The surface this nanobody covers is a stretch of β-sheet and a neighbouring loop on an HPF/RaiA family ribosome-associated protein from an unclassified Acidovorax. Exposed valines and a proline form a greasy patch there, with charged side chains alongside.

The target sequence: MEIHINMGNGMDNRESLERWADAEIRKNLSRFNEGVRRVEVHLSDVNHDRGGADDKRCVIEALVPQHAPVVATHNAPTVDEAFRGAEAKLQRALDSALGKLKDQRDRTSIRTQPELLQP

The starting nanobody: QVQLVETGGGLVQPGGSLRLSCAASGFIEGLLWIGWARQVPGKGLEWVSYILVDGVIRYQDSVKGRFTISRDNAKSTVYLQMNSLKPEDTAVYYCATLYEDYRLGRTILSWGQGTQVTVSS

Folding the sequences together gives this model.
């Protein structure tokens, strides 16, 4: 699983946040290593000029072979909260995506077409 | 649900250009990404390009430098400009979007009906 961390404008302590986010992804998403090809994390301050509630945003993109791109987002007052919210949503979406792929194989013969690759 | 309608497909010679358009039924609340996939004859469905909610753009390696995705938010329309077309670009091209439906507490993947692109001499 490749991991890419990207910091947007208005983010302080970028190097420390990048190391922290990389470590969190490696720790909390390790059970998806075989099912997920790449994870991209984007952290930004969407209202940095004015401040306010929920002005940190995390977007996490996960590429799963033979599946549509899995994406989760969360806004929160802090980077930690935005990241953890998006990560929790992403884990639920990945469990569903990978569970559907496994369940389809278990319930169907080897001749069943993959549903996730058809429009 | 969001409805998507593609236009702009057709027959074109190698080296030619086409511009695909995808009109969404309205503003997409909860947008996660919108973009294009293609069904290549004799192969499976593959992703071509998409725009993430934060504006980041992704391209499949085989189309980088030749294809450009763009979005007109005022018209709820996404475009795919395809230049330097090759026979291997022949496919049915689908517009697709992933978005959150907050009332249902789930994500929804919506597809258009597709538009045929044929690159042949």
């Amino acid at each position: 699983m490749e991991i890419h961390i990207n910091m947007g404008n208005g983010m302080d302590n970028r190097e420390s946040l990048e190391r922290w986010a990389d470590a969190e992804i490696r720790k909390n998403l390790s059970r998806f290593n075989e099912g997920v090809r790449r994870v991209e994390v984007h952290l930004s301050d969407v209202n940095h000029d004015r401040g306010g509630a929920d002005d940190k945003r995390c977007v996490i993109e996960a590429l799963v072979p033979q599946h549509a791109p899995v994406v989760a987002t969360h806004n929160a007052p802090t980077v930690d909260e935005a990241f953890r919210g998006a990560e929790a949503k992403l884990q639920r979406a990945l469990d569903s995506a990978l569970g559907k792929l496994k369940d389809q194989r278990d319930r169907t013969s080897i001749r069943t077409q993959p549903e996730l690759l058809q429009p | 649900q969001v409805q998507l309608v593609e236009t702009g497909g057709g027959l074109v010679q190698p080296g030619g250009s086409l511009r695909l358009s995808c009109a969404a039924s309205g503003f997409i609340e909860g947008l996660l990404w919108i973009g294009w996939a293609r069904q290549v004859p004799g192969k499976g469905l593959e992703w071509v390009s998409y725009i993430l909610v934060d504006g980041v753009i992704r391209y499949q390696d085989s189309v980088k430098g030749r294809f450009t995705i763009s979005r007109d938010n005022a018209k709820s329309t996404v475009y795919l400009q395809m230049n330097s077309l090759k026979p291997e670009d022949t496919a049915v091209y689908y517009c697709a979007t992933l978005y959150e439906d907050y009332r249902l507490g789930r994500t929804i993947l919506s597809w258009g009906q597709g538009t045929q692109v044929t690159v042949s001499s």

Every structure and outcome here is a model's prediction, and none comes from an experiment. Residues are numbered sequentially along each chain, without an antibody numbering scheme.

At the start, the binder's CDR1 rests Leu32 on target Val71 and Thr73, and Trp33 on target Pro69 and Val71. In CDR2, Tyr50, Leu52 and Arg58 gather around target Glu61, while Val53 and Asp54 lie against target Val59. CDR3 adds a salt bridge from Glu100 to target Lys89. Each design is made from the current lead and compared with it, beginning with this one.

The first design has isoleucine in place of Val53 and lysine in place of Asp54, and its predicted affinity falls steeply. Both original residues touch target Val59, but the model cannot place the variant reliably, so there are no new contacts to interpret. Repulsion between the lysine and nearby target Arg57 is possible, though neither change can be singled out. Both are dropped.

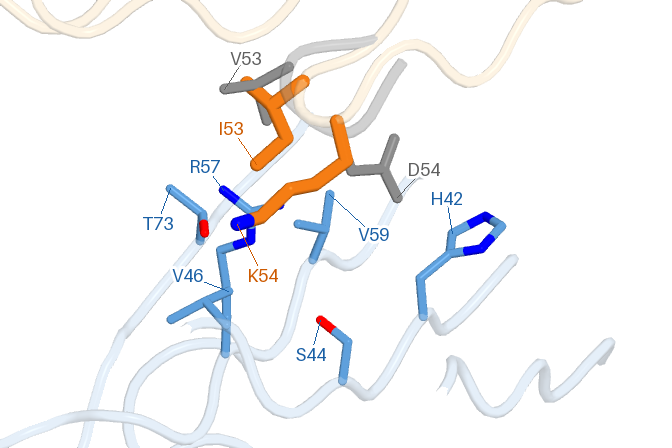
Isoleucine in place of Val53 and lysine in place of Asp54, laid onto the earlier pose, with old side chains gray, new ones orange, and target residues including His42, Arg57 and Val59 blue. Throughout, dashed lines are the polar contacts of just the one model drawn; only those that persist from model to model count as bonds in the text.

With glutamate in place of Tyr102 and valine in place of Ile108, the design scores about level with the current lead. Neither CDR3 position keeps a consistent contact with the target before or after, which probably explains the indifference. The starting sequence stays.

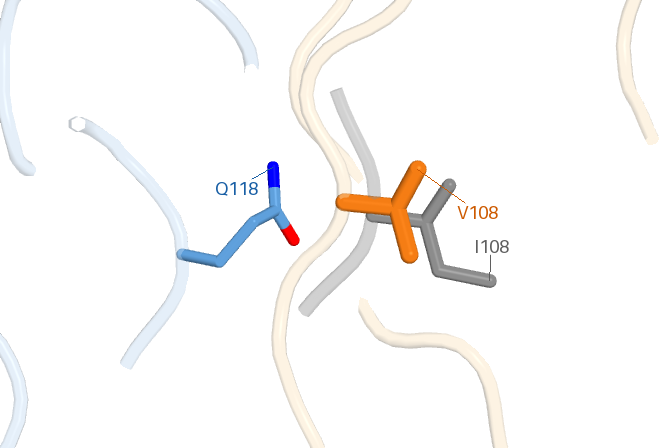
Valine in place of Ile108, shown with target Gln118.

Isoleucine in place of Asp54 is predicted to improve binding. The aspartate meets only target Val59, whereas the isoleucine also reaches target His42 and Arg57, although binder Val53 loses its own touch on Val59. A nonpolar side chain plausibly suits this spot because it can lie against a ring and the carbon stem of an arginine without the cost of burying a charge. This becomes the current lead.

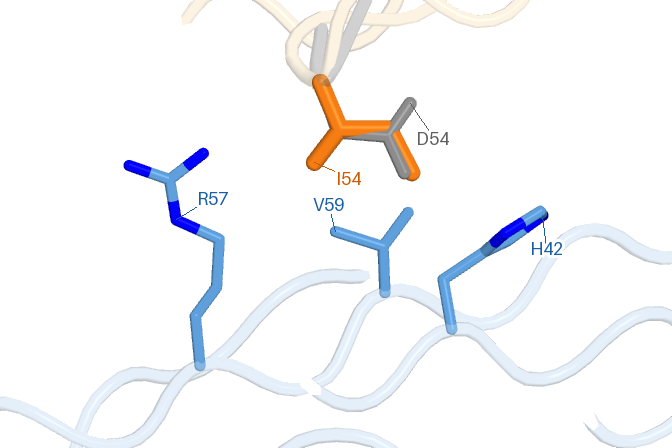
Isoleucine in place of Asp54, with target His42, Arg57 and Val59.

Predicted affinity hardly moves with isoleucine in place of Leu109. The binder shifts its pose, but either isomer only grazes target Ala68 from this CDR3 position. The current lead keeps its leucine.

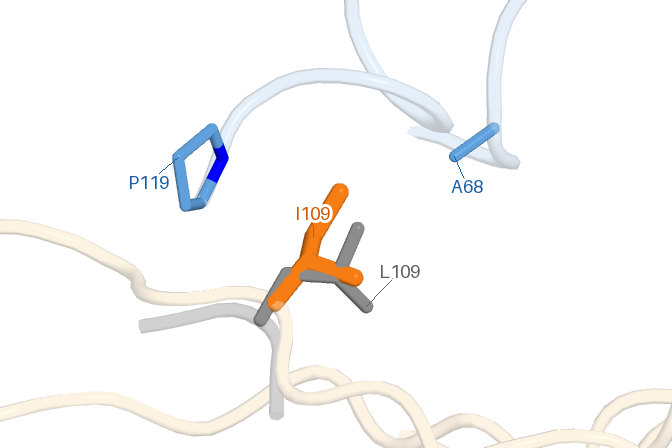
Isoleucine in place of Leu109, with target Ala68 and Pro119.

Glutamate in place of Leu32, together with lysine in place of Glu100, is expected to hurt badly. Binder Glu32 still lies on target Val71 and adds a hydrogen bond to target Thr73, but it brings a charge onto a greasy surface. At binder position 100, the salt bridge to target Lys89 gives way to two positive charges close together. Either could account for the loss, and neither is kept.

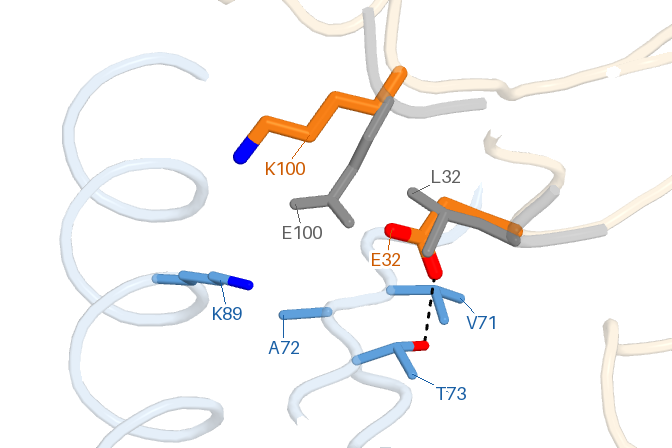
Glutamate in place of Leu32 and lysine in place of Glu100, with target Val71, Thr73 and Lys89.

A design with valine in place of Leu98 scores below the current lead. The CDR3 leucine just brushes target Pro69 and Val71, and the shorter valine makes no lasting contact, which suggests that reach matters here. The pose shifts and brings framework Leu45 and Trp111 onto target Leu117, apparently without making up the difference. The change is discarded.

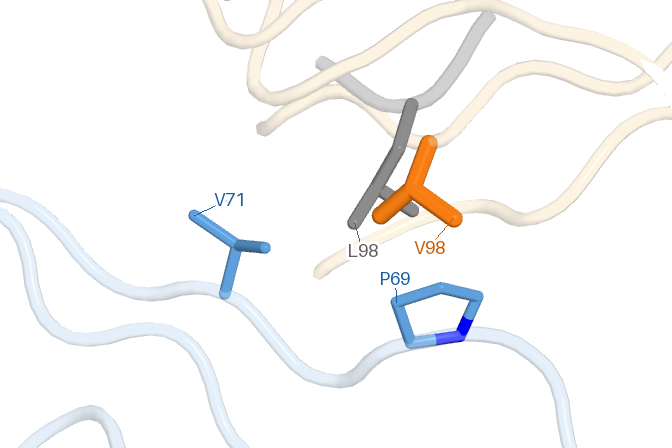
Valine in place of Leu98, with target Pro69 and Val71.

Next come glutamine in place of Leu52 and valine in place of Ile54, and by the model the nanobody is much less likely to bind. Leu52 sits against target Glu61 and Val71, while the polar glutamine only skims target His42, Val59 and Glu61. The smaller Val54 holds on to target His42 but gives up Arg57 and Val59. Looser packing at both positions is the likely cause, and the current lead stands.

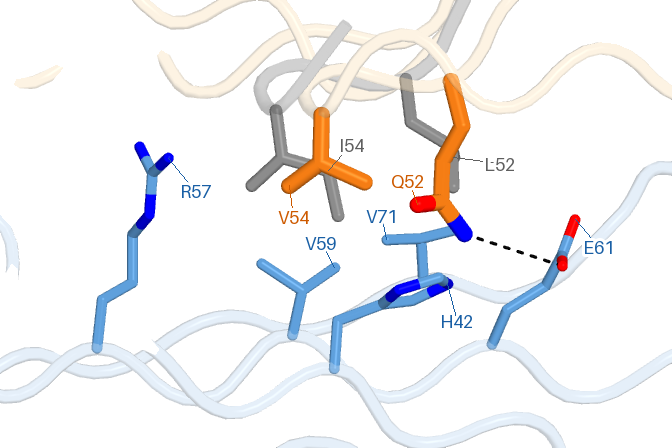
Glutamine in place of Leu52 and valine in place of Ile54, with target His42, Arg57, Val59, Glu61 and Val71.

Pairing valine in place of Leu52 with leucine in place of Val56 is predicted to impair binding. Binder Val52 still meets target Glu61 but no longer spans to Val71, and position 56 rests on target His42 either way. The shortened reach at 52 is a reasonable suspect, though extra bulk at 56 may contribute. The pair is set aside.

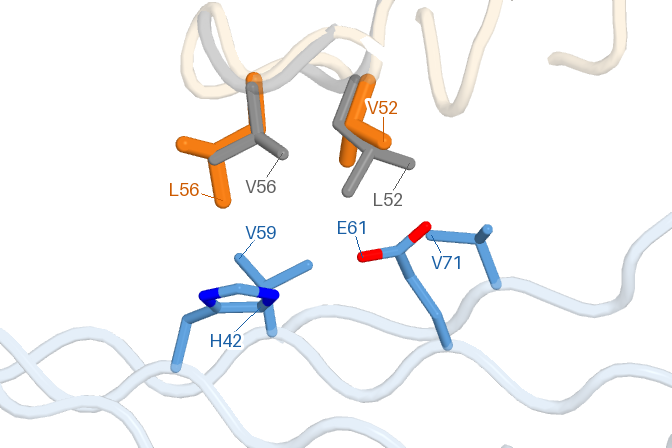
Valine in place of Leu52 and leucine in place of Val56, with target His42, Val59, Glu61 and Val71.

With tyrosine in place of Arg58, predicted affinity falls sharply. The arginine forms salt bridges with target Glu40 and Glu61, while the tyrosine makes only a glancing contact with target Arg38. This single change suggests that pairing with the glutamates is worth far more than any relief from removing a positive charge near Arg38. The binder keeps Arg58.

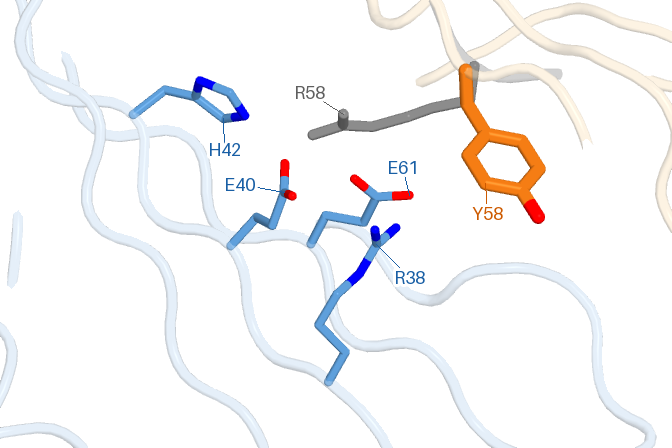
Tyrosine in place of Arg58, with target Arg38, Glu40, His42 and Glu61.

Methionine in place of Leu98, combined with isoleucine in place of Leu109, is expected to help. The pose shifts, and where Leu98 made only light contact, the longer, flexible methionine settles on target Val70 and Val71. Ile109 merely brushes target His67 and Ala68. Because that change made little difference alone, methionine probably supplies the gain, though the two could cooperate. Both go forward in the new lead.

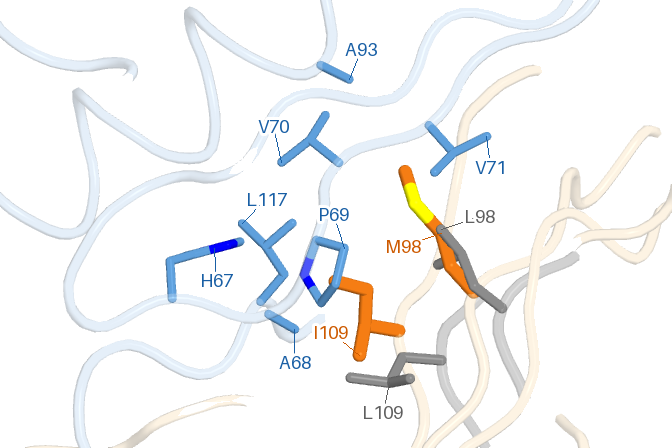
Methionine in place of Leu98 and isoleucine in place of Leu109, with target residues including His67, Ala68, Val70 and Val71.

A design carrying arginine in place of Tyr50 and proline in place of Arg58 scores far below the current lead. Binder Arg50 trades the tyrosine's hydrogen bond to target Glu61 for a salt bridge, keeping contact with target Pro69 but losing Leu63. Pro58 forfeits the old arginine's salt bridges and may also strain the backbone. Elsewhere, binder Leu32 leaves target Thr73 and binder Leu52 leaves target Val71. The new charge pair does not appear to cover these losses, so both changes are dropped.

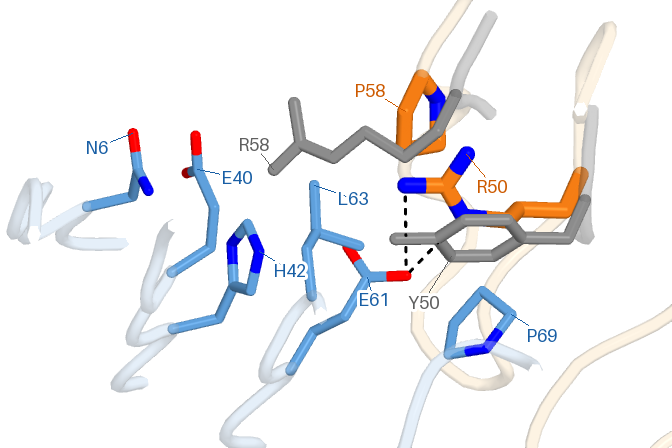
Arginine in place of Tyr50 and proline in place of Arg58, with target residues including Glu40, Glu61, Leu63 and Pro69.

With phenylalanine in place of Val53, predicted affinity rises. The valine has no stable contact in the current lead, while the ring extends to target Arg57, Val59 and Thr73, probably covering surface that was underused. Binder Ile54 gives up its contact with Arg57, and framework Tyr94 picks up target Pro119. This design takes over as the current lead.

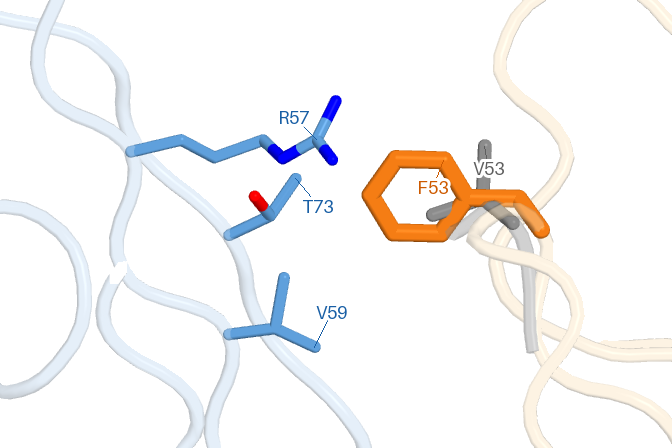
Phenylalanine in place of Val53, with target Arg57, Val59 and Thr73.

Glutamate in place of Leu32 and glycine in place of Arg58 are together predicted to impair binding severely. In the current lead, Leu32 covers target Val71, and Arg58 adds a hydrogen bond with target His42 to its salt bridges. The model finds no dependable arrangement for the variant, so its contacts cannot explain the result. Glycine has no side chain to do the arginine's work, but the blame cannot be divided. Neither change stays.

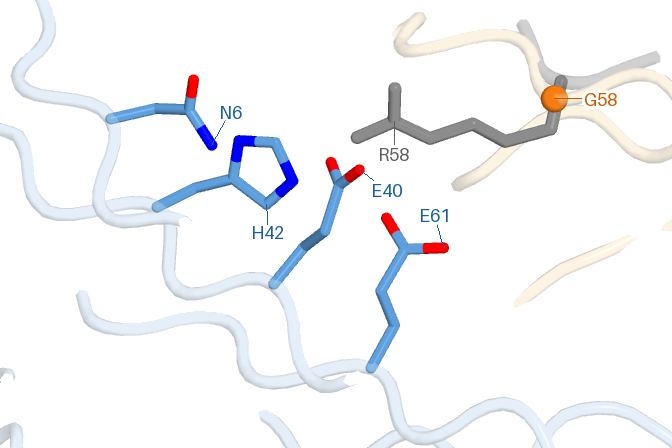
Glycine in place of Arg58, with target Asn6, Glu40, His42 and Glu61.

At the same positions, alanine in place of Leu32 and serine in place of Arg58 leave the nanobody far less likely to bind, by the model. Ala32 still touches target Val71, but the short, neutral serine scarcely reaches target Glu61. Binder Leu52 also comes off Glu61, and the salt bridge from binder Glu100 to target Lys89 disappears. The loss fits the earlier result of replacing Arg58 alone, although alanine may add to it. The current lead is unchanged.

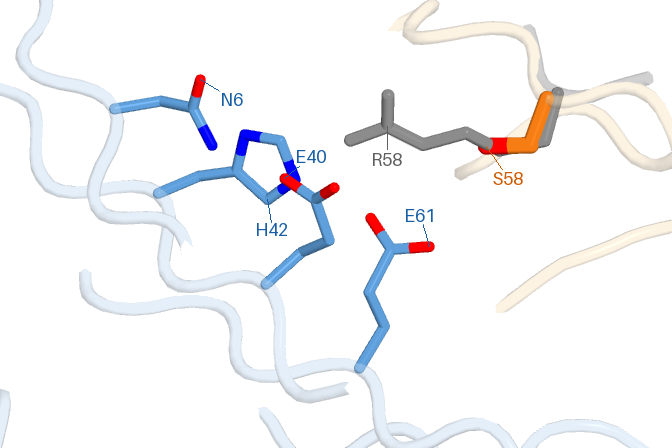
Serine in place of Arg58, with target Asn6, Glu40, His42 and Glu61.

Tryptophan in place of Phe53 is expected to hurt. The larger ring keeps target Val59 and Thr73 but loses Arg57, and the binder's neighbouring Ile54 lifts off target His42 and Val59. The extra bulk seems to stop the two residues from seating together, so phenylalanine remains.

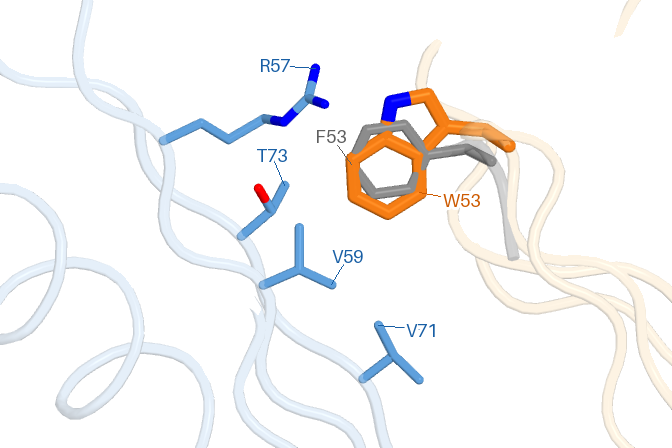
Tryptophan in place of Phe53, with target Arg57, Val59, Val71 and Thr73.

With tryptophan in place of Ile54, the design scores far below the current lead and is not kept. Both side chains touch target His42 and Val59, so the difference shows up in their neighbours: binder Tyr50, Leu52 and Val56 lose target Leu63, Val71 and His42, respectively. The big ring may prop the rest of CDR2 away from the sheet.

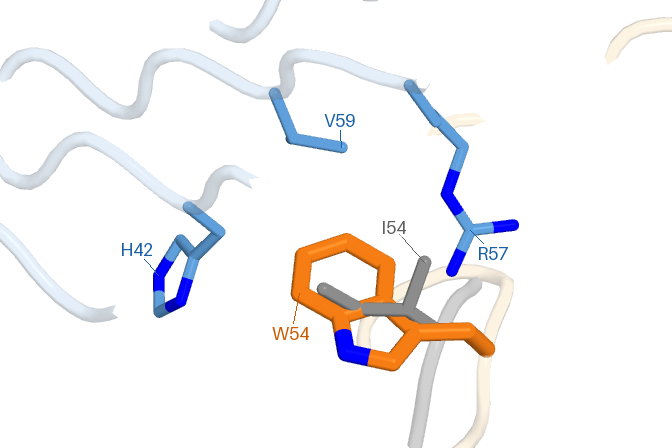
Tryptophan in place of Ile54, with target His42, Arg57 and Val59.

The best design overall carries phenylalanine in place of Val53, isoleucine in place of Asp54, methionine in place of Leu98 and isoleucine in place of Leu109. It scores far above the starting nanobody, and the model is confident in its interface.

Its sequence: QVQLVETGGGLVQPGGSLRLSCAASGFIEGLLWIGWARQVPGKGLEWVSYILFIGVIRYQDSVKGRFTISRDNAKSTVYLQMNSLKPEDTAVYYCATMYEDYRLGRTIISWGQGTQVTVSS

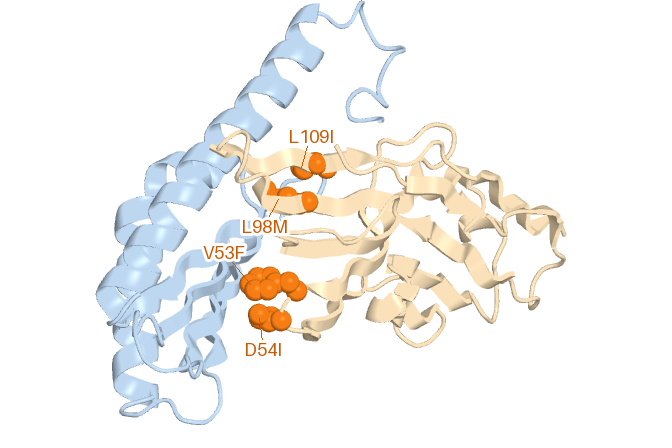
The whole final complex, with the target pale blue, the binder pale orange and the side chains that differ from the start as orange spheres.

Against this target, the predictions favor well-fitted nonpolar packing beside a positive anchor. The anchor is binder Arg58, paired with target Glu40 and Glu61, and every design without it has much lower predicted affinity. For packing, the model prefers phenylalanine at binder position 53 over target Arg57, Val59 and Thr73, a medium aliphatic side chain such as isoleucine at 54 against target His42 and Val59, and methionine's reach at 98 toward target Val70 and Val71.

The binder's Leu32, Tyr50, Leu52, Val56 and Glu100 also look worth keeping, although they were only changed in pairs. Its Trp33 and Trp47 cover target Pro69 but were never varied, while positions 102, 108 and 109 tolerate the changes tried. The predictions argue against shortening residue 98, crowding 53 or 54 with tryptophan, and removing Arg58. More tentatively, they disfavor putting polar groups on the target's valine patch or a positive charge opposite its Lys89.